A phenylalanine in a loop, preceded by a leucine and a proline, marks this site on a MEKHLA domain-containing protein from Spizellomyces. The site also takes in a stretch of helix and several charged side chains.

Target sequence: MWYHTPTTLGNVHRAIVSFHHYFNQTLVPFTARPSKNELLKVADTVYALPFIFLTHTGTPTGGHDPIYNFGNEKALSVFGRTPAELLQFPSRLSAGPDERTRREDFMREVAVKGCVKDYDCIRVKKDGSPLKMWDGYVWNVRDESGEIVGQAAMFKKWQDQ

Starting minibinder, 72 residues: SNDELLARLEARLREFERAGVDPDDPEFEAFLQAVIKALQNSDADRRIARRLFHEVYDLKFELEDAARRRRQ

Predicted structure:
């Protein structure tokens, strides 16, 4: 599996631990100090989820765009992207021109507040067509010291527009 | 057998759907882990295991939404 690199497995685990931290809810069972096999099981479970699940390098500072570093099977299918296309794609550019400033302001707010529930948005698929997503969760991804190292999003619902 | 395991998991899922259990209930959490384990078992019918996995996550969030509404 393309996401079975040590870095990506670590990032997915951090996103799952952070989901629990912010929402007081366990999305996927995890351990705090996982073995390699435990990391693989968490990532494989997240990959199979029936929800859009995405992570990126979350730095809201000016002049630097976050880059996607993981998208699960559902996210790849719905956005029409291969893994290689996702990993090269700045997350800002998934938003159409009308949404890009709003998305940037929102991502900055999530970085300050830590998380939101019930988020909805319109994004742009690979073919340029609009995709509405809702029942969304957006949260900061924290490392083991509590430092913010990215952001994650999960959407339970979506519809081609 | 793996077919019998998947049948038992499906029956248990229907019981949870009917009962309206708390999403933090330890029996429901253990059930979720059993479905995940079945999904990762290379000897199981992966199509059936994947369907159960999706259904249990749909139920999980339905239960979470219901619990949230009760607290409001």
């Amino acid at each position: 599996m393309w996401y079975h690199t040590p870095t990506t497995l670590g990032n997915v685990h951090r996103a799952i631990v952070s989901f629990h931290h912010y929402f007081n809810q366990t999305l996927v069972p995890f351990t705090a100090r996982p073995s390699k096999n435990e990391l693989l099981k968490v990532a494989d479970t997240v990959y199979a989820l029936p929800f859009i699940f995405l992570t990126h390098t979350g730095t809201p500072t000016g002049g630097h765009d976050p880059i996607y570093n993981f998208g699960n099977e559902k996210a790849l299918s719905v956005f029409g992207r291969t893994p290689a296309e996702l990993l090269q794609f700045p997350s800002r550019l998934s938003a159409g021109p009308d949404e890009r400033t709003r998305r940037e302001d929102f991502m900055r707010e999530v970085a300050v507040k830590g998380c939101v529930k019930d988020y909805d948005c319109i994004r742009v698929k690979k073919d340029g067509s609009p995709l509405k997503m809702w029942d969304g969760y957006v949260w900061n991804v924290r490392d083991e010291s509590g430092e913010i190292v990215g952001q994650a999003a999960m959407f339970k619902k979506w519809q081609d527009q | 057998s793996n077919d019998e395991l998947l049948a038992r998991l499906e029956a248990r899922l229907r019981e949870f759907e009917r009962a309206g259990v708390d999403p933090d209930d330890p029996e429901f959490e253990a059930f979720l882990q059993a479905v995940i384990k079945a999904l990762q078992n290379s000897d199981a019918d992966r199509r059936i295991a994947r369907r159960l996995f999706h259904e249990v996550y749909d139920l999980k969030f339905e239960l979470e939404d219901a619990a949230r509404r009760r607290r409001q």

The binder meets the target with its second and third helices, and helix 3 lies across that phenylalanine, target F51. Every structure and binding outcome here is a computer prediction, not a measurement. Each mutant is made from, and compared with, the current lead, which at first is the starting design.

In helix 3, binder Y57 hydrogen-bonds to the backbone of target L27 and rests against L27, L49, P50 and F51, while binder F61 touches target L27, F51, Y137, M154 and K156. Does the Y57I/F61Y mutant retain, exceed or fall short of the starting design's predicted binding?

It falls far short. No reliable bound arrangement emerges. Losing the tyrosine's ring and hydrogen bond is a plausible cause, though F61Y may contribute.

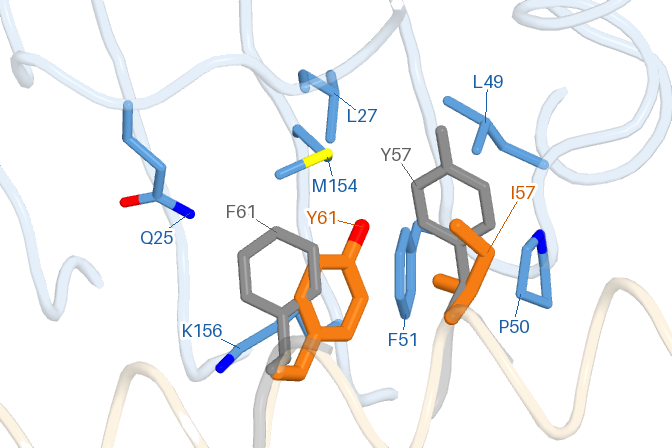
Y57I and F61Y are overlaid on the earlier pose near target L27, P50 and F51, with old side chains gray, new ones orange and target residues blue. These views use one predicted model apiece and draw its polar contacts as dashes; the text follows the consensus of the predictions, so the two can differ.

Binder L39 in helix 2 only grazes target A48. In helix 3, D58 grazes target F51, and F61 has the broad contacts just described. Is the L39F/D58L/F61I mutant predicted to bind more strongly?

Yes, it appears to, and it becomes the current lead. F39 settles against target A48, L58 against target P50, and I61 against target F51 and K156. Binder E64 and D65 gain salt bridges to target K156 and K157, respectively, although D65 nears the like-charged target D135 and helix 2 gives up some contacts. Better nonpolar packing and the new charge pairs probably help, but no single mutation can be credited.

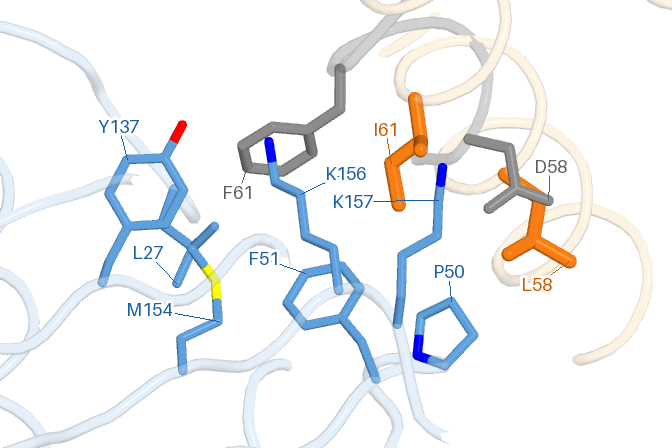
D58L and F61I are shown with target P50, F51 and K156.

Binder H54 in helix 3 hydrogen-bonds to the backbone of target A48 and touches P50, while binder Y57 holds the target's L27 backbone and L49–F51 loop. Does H54I/Y57M strengthen modelled binding?

No, it gets much weaker. I54 lies against target T45, A48 and P50, and M57 reaches only target L49. Both hydrogen bonds to the backbone are gone, which suggests that nonpolar contact alone cannot replace them.

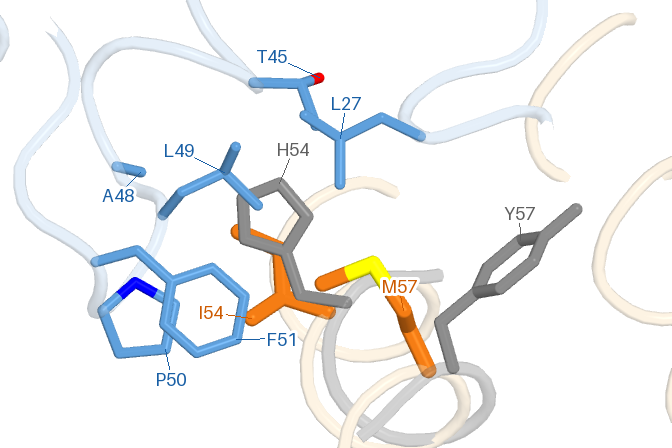
H54I and Y57M are shown near target L27, A48 and L49, with the old binder overlaid on the new pose.

In helix 2, binder Q33 brushes target P29, and binder Q40 leans on target K41 and hydrogen-bonds to T45. Does Q33E/Q40R retain, exceed or fall short of the current lead's computed binding?

It falls far short. E33 touches target P29 and pairs with K41, while binder R40 forms a salt bridge with target D44. However, the binder shifts, parting its Y57 from target F51 and its E64 from target K156. The new salt bridges seem not to make up for that displacement.

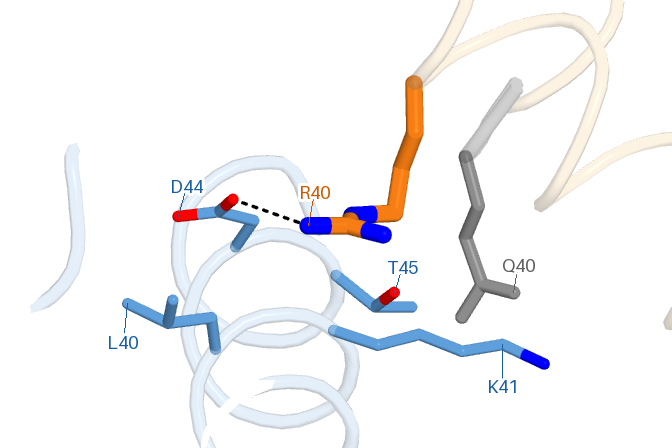
Q40R is shown with target K41, D44 and T45.

Binder F53 in helix 3 covers target T45, A48 and L49, one turn from where Y57 meets the target's loops. Is F53I/Y57N predicted to bind more strongly?

No, it appears to bind far more weakly, and the binder cannot be placed with confidence. Removing two neighboring rings probably strips too much packing from the middle of the interface.

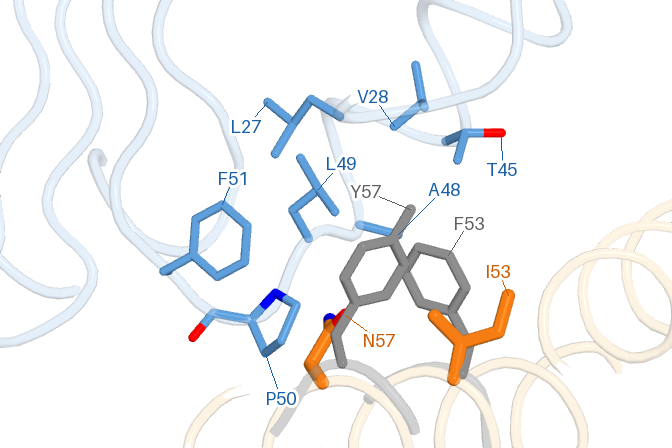
F53I and Y57N are overlaid on the earlier pose near target T45, L49 and F51.

In helix 2, binder I36 touches target P29, and binder N41 just reaches target K41. Does I36T/N41Y strengthen predicted binding?

No, it stays about the same, and neither mutation is kept. T36 still touches target P29, Y41 lies against target K41, and binder Q40 gains a backbone hydrogen bond with that lysine. The contacts do not explain why these additions bring no benefit.

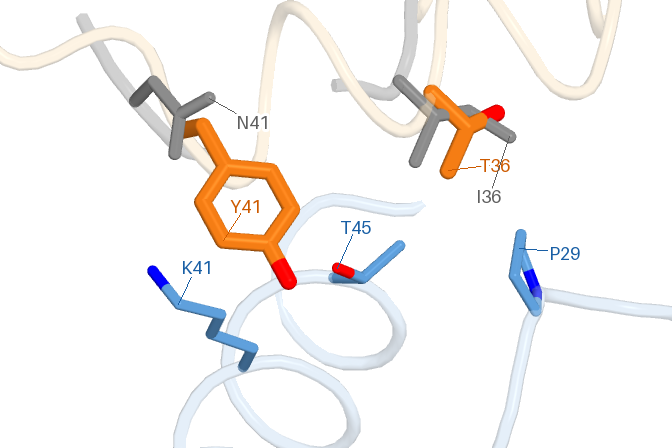
I36T and N41Y are shown with target P29, K41 and T45.

Binder I36 meets target P29, binder Q40 meets target K41 and T45, and binder F53 covers target T45, A48 and L49. Does I36L/Q40Y/F53A retain, exceed or fall short of the current lead's modelled binding?

It falls far short, with no dependable complex to inspect. Alanine may leave a gap at position 53, and tyrosine may fit poorly where glutamine made a hydrogen bond.

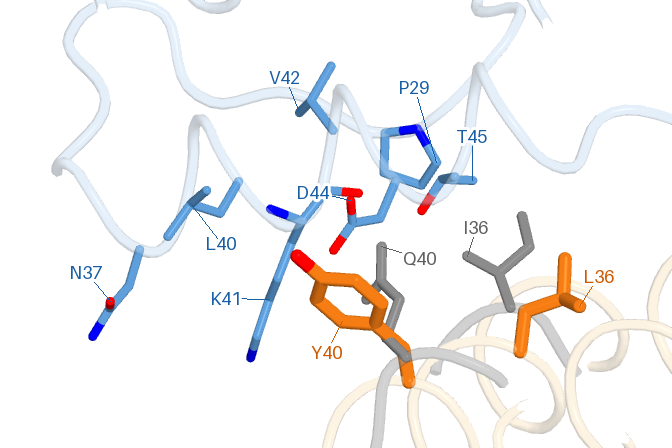
I36L and Q40Y are overlaid on the earlier pose near target P29, K41 and T45.

Toward the end of helix 3, binder D65 pairs with target K157 while sitting near the acidic D135, and binder R68 forms a salt bridge with that aspartate. Is D65N/R68K predicted to bind more strongly?

No, it appears to bind more weakly. N65 hardly contacts either target residue, and K68 turns to target D118. Relieving the repulsion apparently does not repay the loss of the original salt bridges.

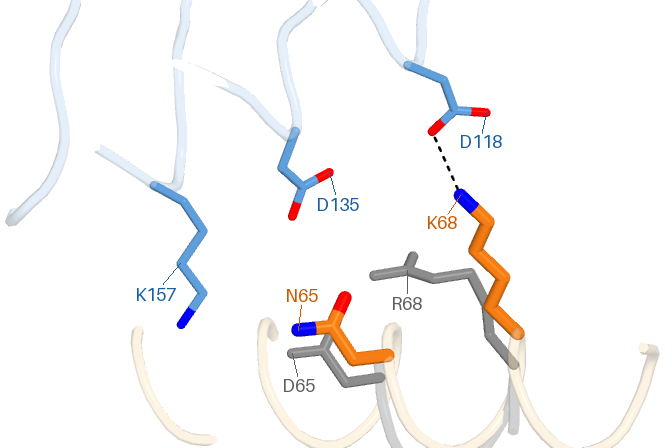
D65N and R68K are shown with target D118, D135 and K157.

Binder Q40 and Y57 hydrogen-bond to target T45 and L27, respectively, and binder R50 in helix 3 forms a salt bridge with target E73. Does Q40N/R50M/Y57V strengthen computed binding?

No, it gets much weaker, and the binder's position becomes uncertain. Asparagine is shorter, methionine is uncharged and valine has neither ring nor hydroxyl, so all three polar links may be lost together.

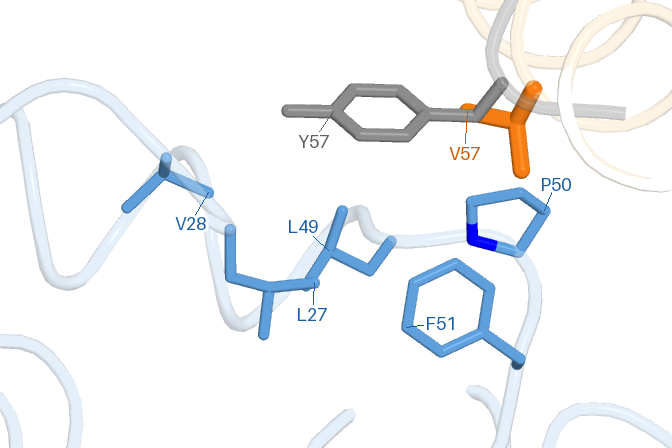
Y57V is overlaid on the earlier pose near target L27, L49, P50 and F51.

Binder K37 in helix 2 has no consistent target contact, whereas F53 rests on target T45, A48 and L49. Does K37Y/F53L retain, exceed or fall short of the current lead's predicted binding?

It exceeds it, and this mutant becomes the current lead. Y37 also makes no lasting contact, and L53 touches only target T45, but binder F39 now reaches target D44 and T45 as well. The smaller leucine may let F39 settle against the target helix, though an indirect effect of K37Y cannot be excluded.

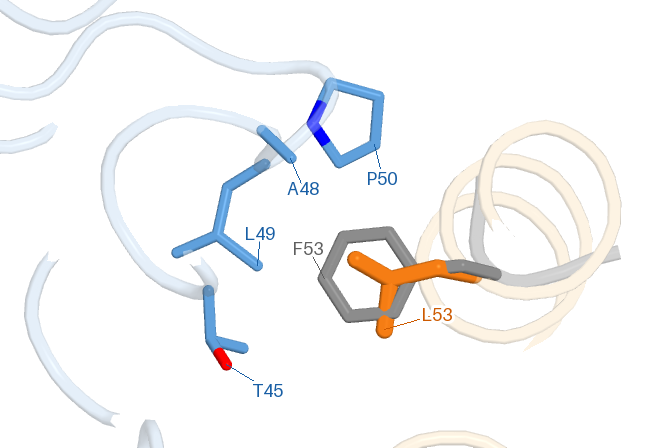
F53L is shown with target T45, A48 and L49.

Binder Y57 still spans the target's L27 backbone and L49–F51 loop, and binder E64 pairs with target K156. Is Y57K/E64L predicted to bind more strongly?

No, it appears to bind far more weakly, and no convincing complex forms. A likely reason is that lysine brings a charge to a nonpolar patch while leucine removes a salt bridge.

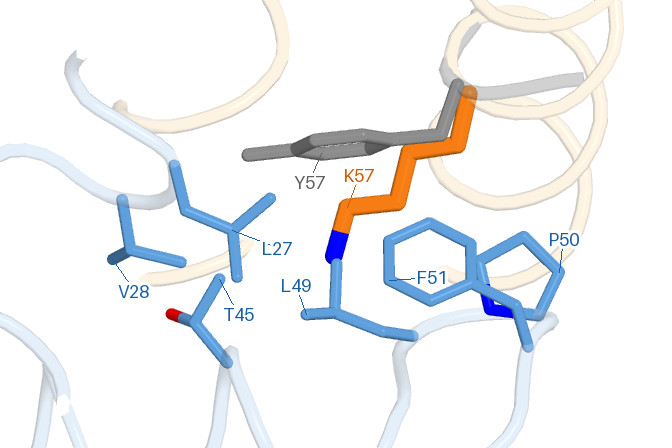
Y57K is overlaid on the earlier pose near target L27, L49, P50 and F51.

In the current lead, binder N41 hydrogen-bonds to target K41, and binder D65 pairs with target K157 close to D135. Does N41V/D65K strengthen modelled binding?

No, it gets much weaker. V41 loses steady contact, K65 faces the like-charged target K157, and binder R68 loses its bridge to target D135. Turning attraction into repulsion probably hurts, as may the missing hydrogen bond.

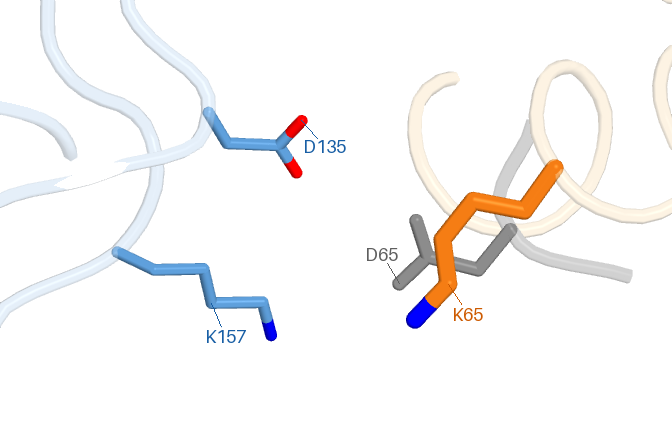
D65K is shown with target D135 and K157.

Binder F39 lies on target D44, T45 and A48, binder Y57 on the target's loops, and binder E64 beside its partner, target K156. Does F39Y/Y57Q/E64A retain, exceed or fall short of the current lead's computed binding?

It falls far short. The binder moves, Y39 keeps only target A48, and A64 has no stable partner. Q57 touches target L49 and P50 but misses F51 and the L27 backbone. Glutamine can form hydrogen bonds, but seems to lack tyrosine's reach and flat surface, and the other mutations may add to the damage.

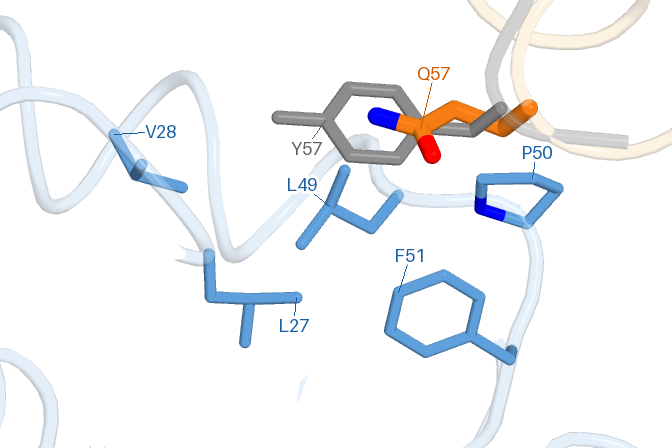
Y57Q is shown with target L27, L49, P50 and F51.

Binder Q40 hydrogen-bonds to target T45, binder H54 to the target's A48 backbone, and both H54 and L58 touch target P50. Is Q40Y/H54M/L58A predicted to bind more strongly?

No, it appears to bind far more weakly. Y40 spreads over target V28, P29, K41, V42 and T45, but the binder is displaced, and M54 and A58 lose steady contact. Wider packing by helix 2 apparently cannot offset a loosened helix 3.

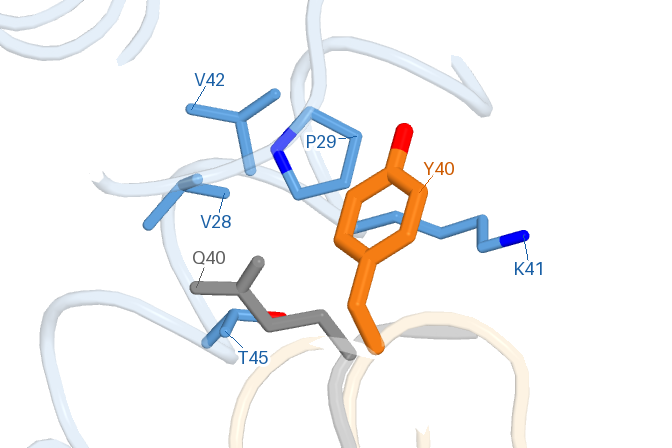
Q40Y is shown near target P29, K41 and T45, with the old binder overlaid on the new pose.

Binder Q40 and L53 both meet target T45, and binder R50 pairs with target E73. Does Q40R/R50K/L53A strengthen predicted binding?

No, it gets much weaker, leaving no trustworthy placement. Lysine preserves the charge at position 50, so the longer, charged R40 and the small A53 are plausible culprits, although the effects cannot be separated.

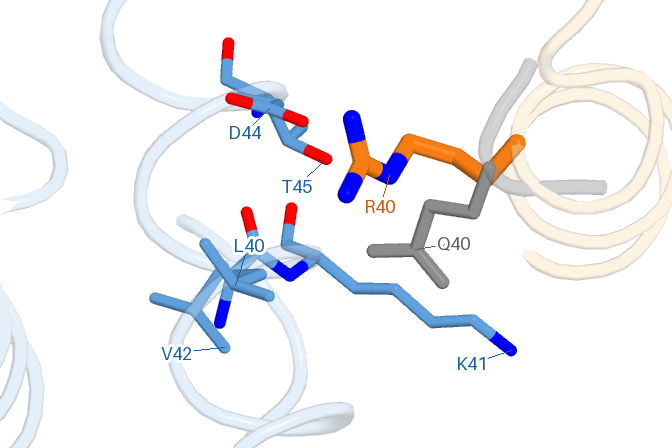
Q40R is overlaid on the earlier pose near target K41, D44 and T45.

Binder E64 and D65 form salt bridges with target K156 and K157. Does E64K/D65R retain, exceed or fall short of the current lead's modelled binding?

It falls far short. K64 finds a hydrogen bond to target Q25, but both new side chains now face target lysines. Binder I61 leaves target F51, and binder R68 leaves target D135, consistent with repulsion loosening this end of helix 3.

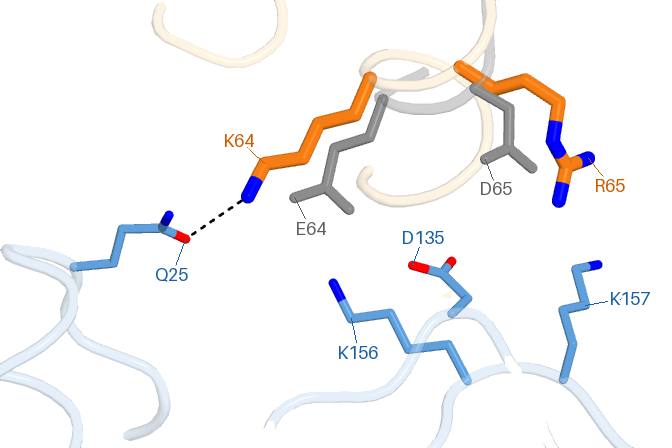
E64K and D65R are shown with target Q25, D135, K156 and K157.

The best design overall carries K37Y, L39F, F53L, D58L and F61I. It is predicted to bind more strongly than the starting design, through a confidently modelled interface.

Final sequence: SNDELLARLEARLREFERAGVDPDDPEFEAFLQAVIYAFQNSDADRRIARRLLHEVYLLKIELEDAARRRRQ

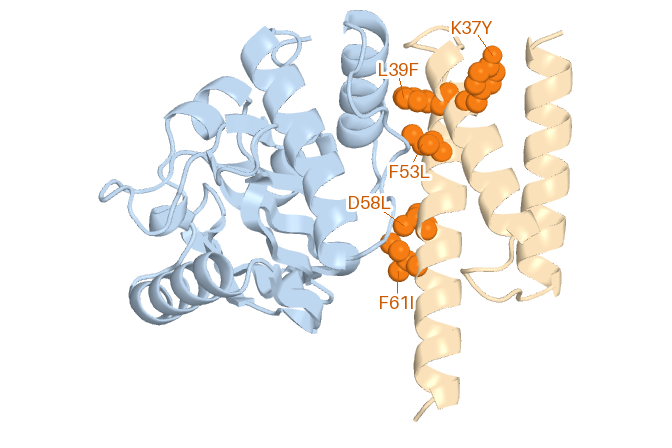
The final complex has the target in pale blue and the binder in pale orange, with side chains that differ from the start as orange spheres.

The predictions favor a tyrosine at binder position 57, covering target L49, P50 and F51 and hydrogen-bonding to the L27 backbone. Every mutant that replaces it fares far worse, as does every one that replaces binder Q40, though neither is ever changed alone. Binder Q40 and H54 supply hydrogen bonds to target T45 and the A48 backbone.

Around these, the predictions favor nonpolar side chains: phenylalanine at 39 and leucine at 53 against the target helix, and leucine at 58 and isoleucine at 61 against target P50 and F51. At the edges they favor complementary charges, with acids at binder 64 and 65 facing target K156 and K157, and arginines at binder 50 and 68 facing target E73 and D135. They argue against positive charges at 64 and 65, arginine or tyrosine at 40, alanine at 53, and new contacts gained at the cost of moving helix 3 off the target's loops.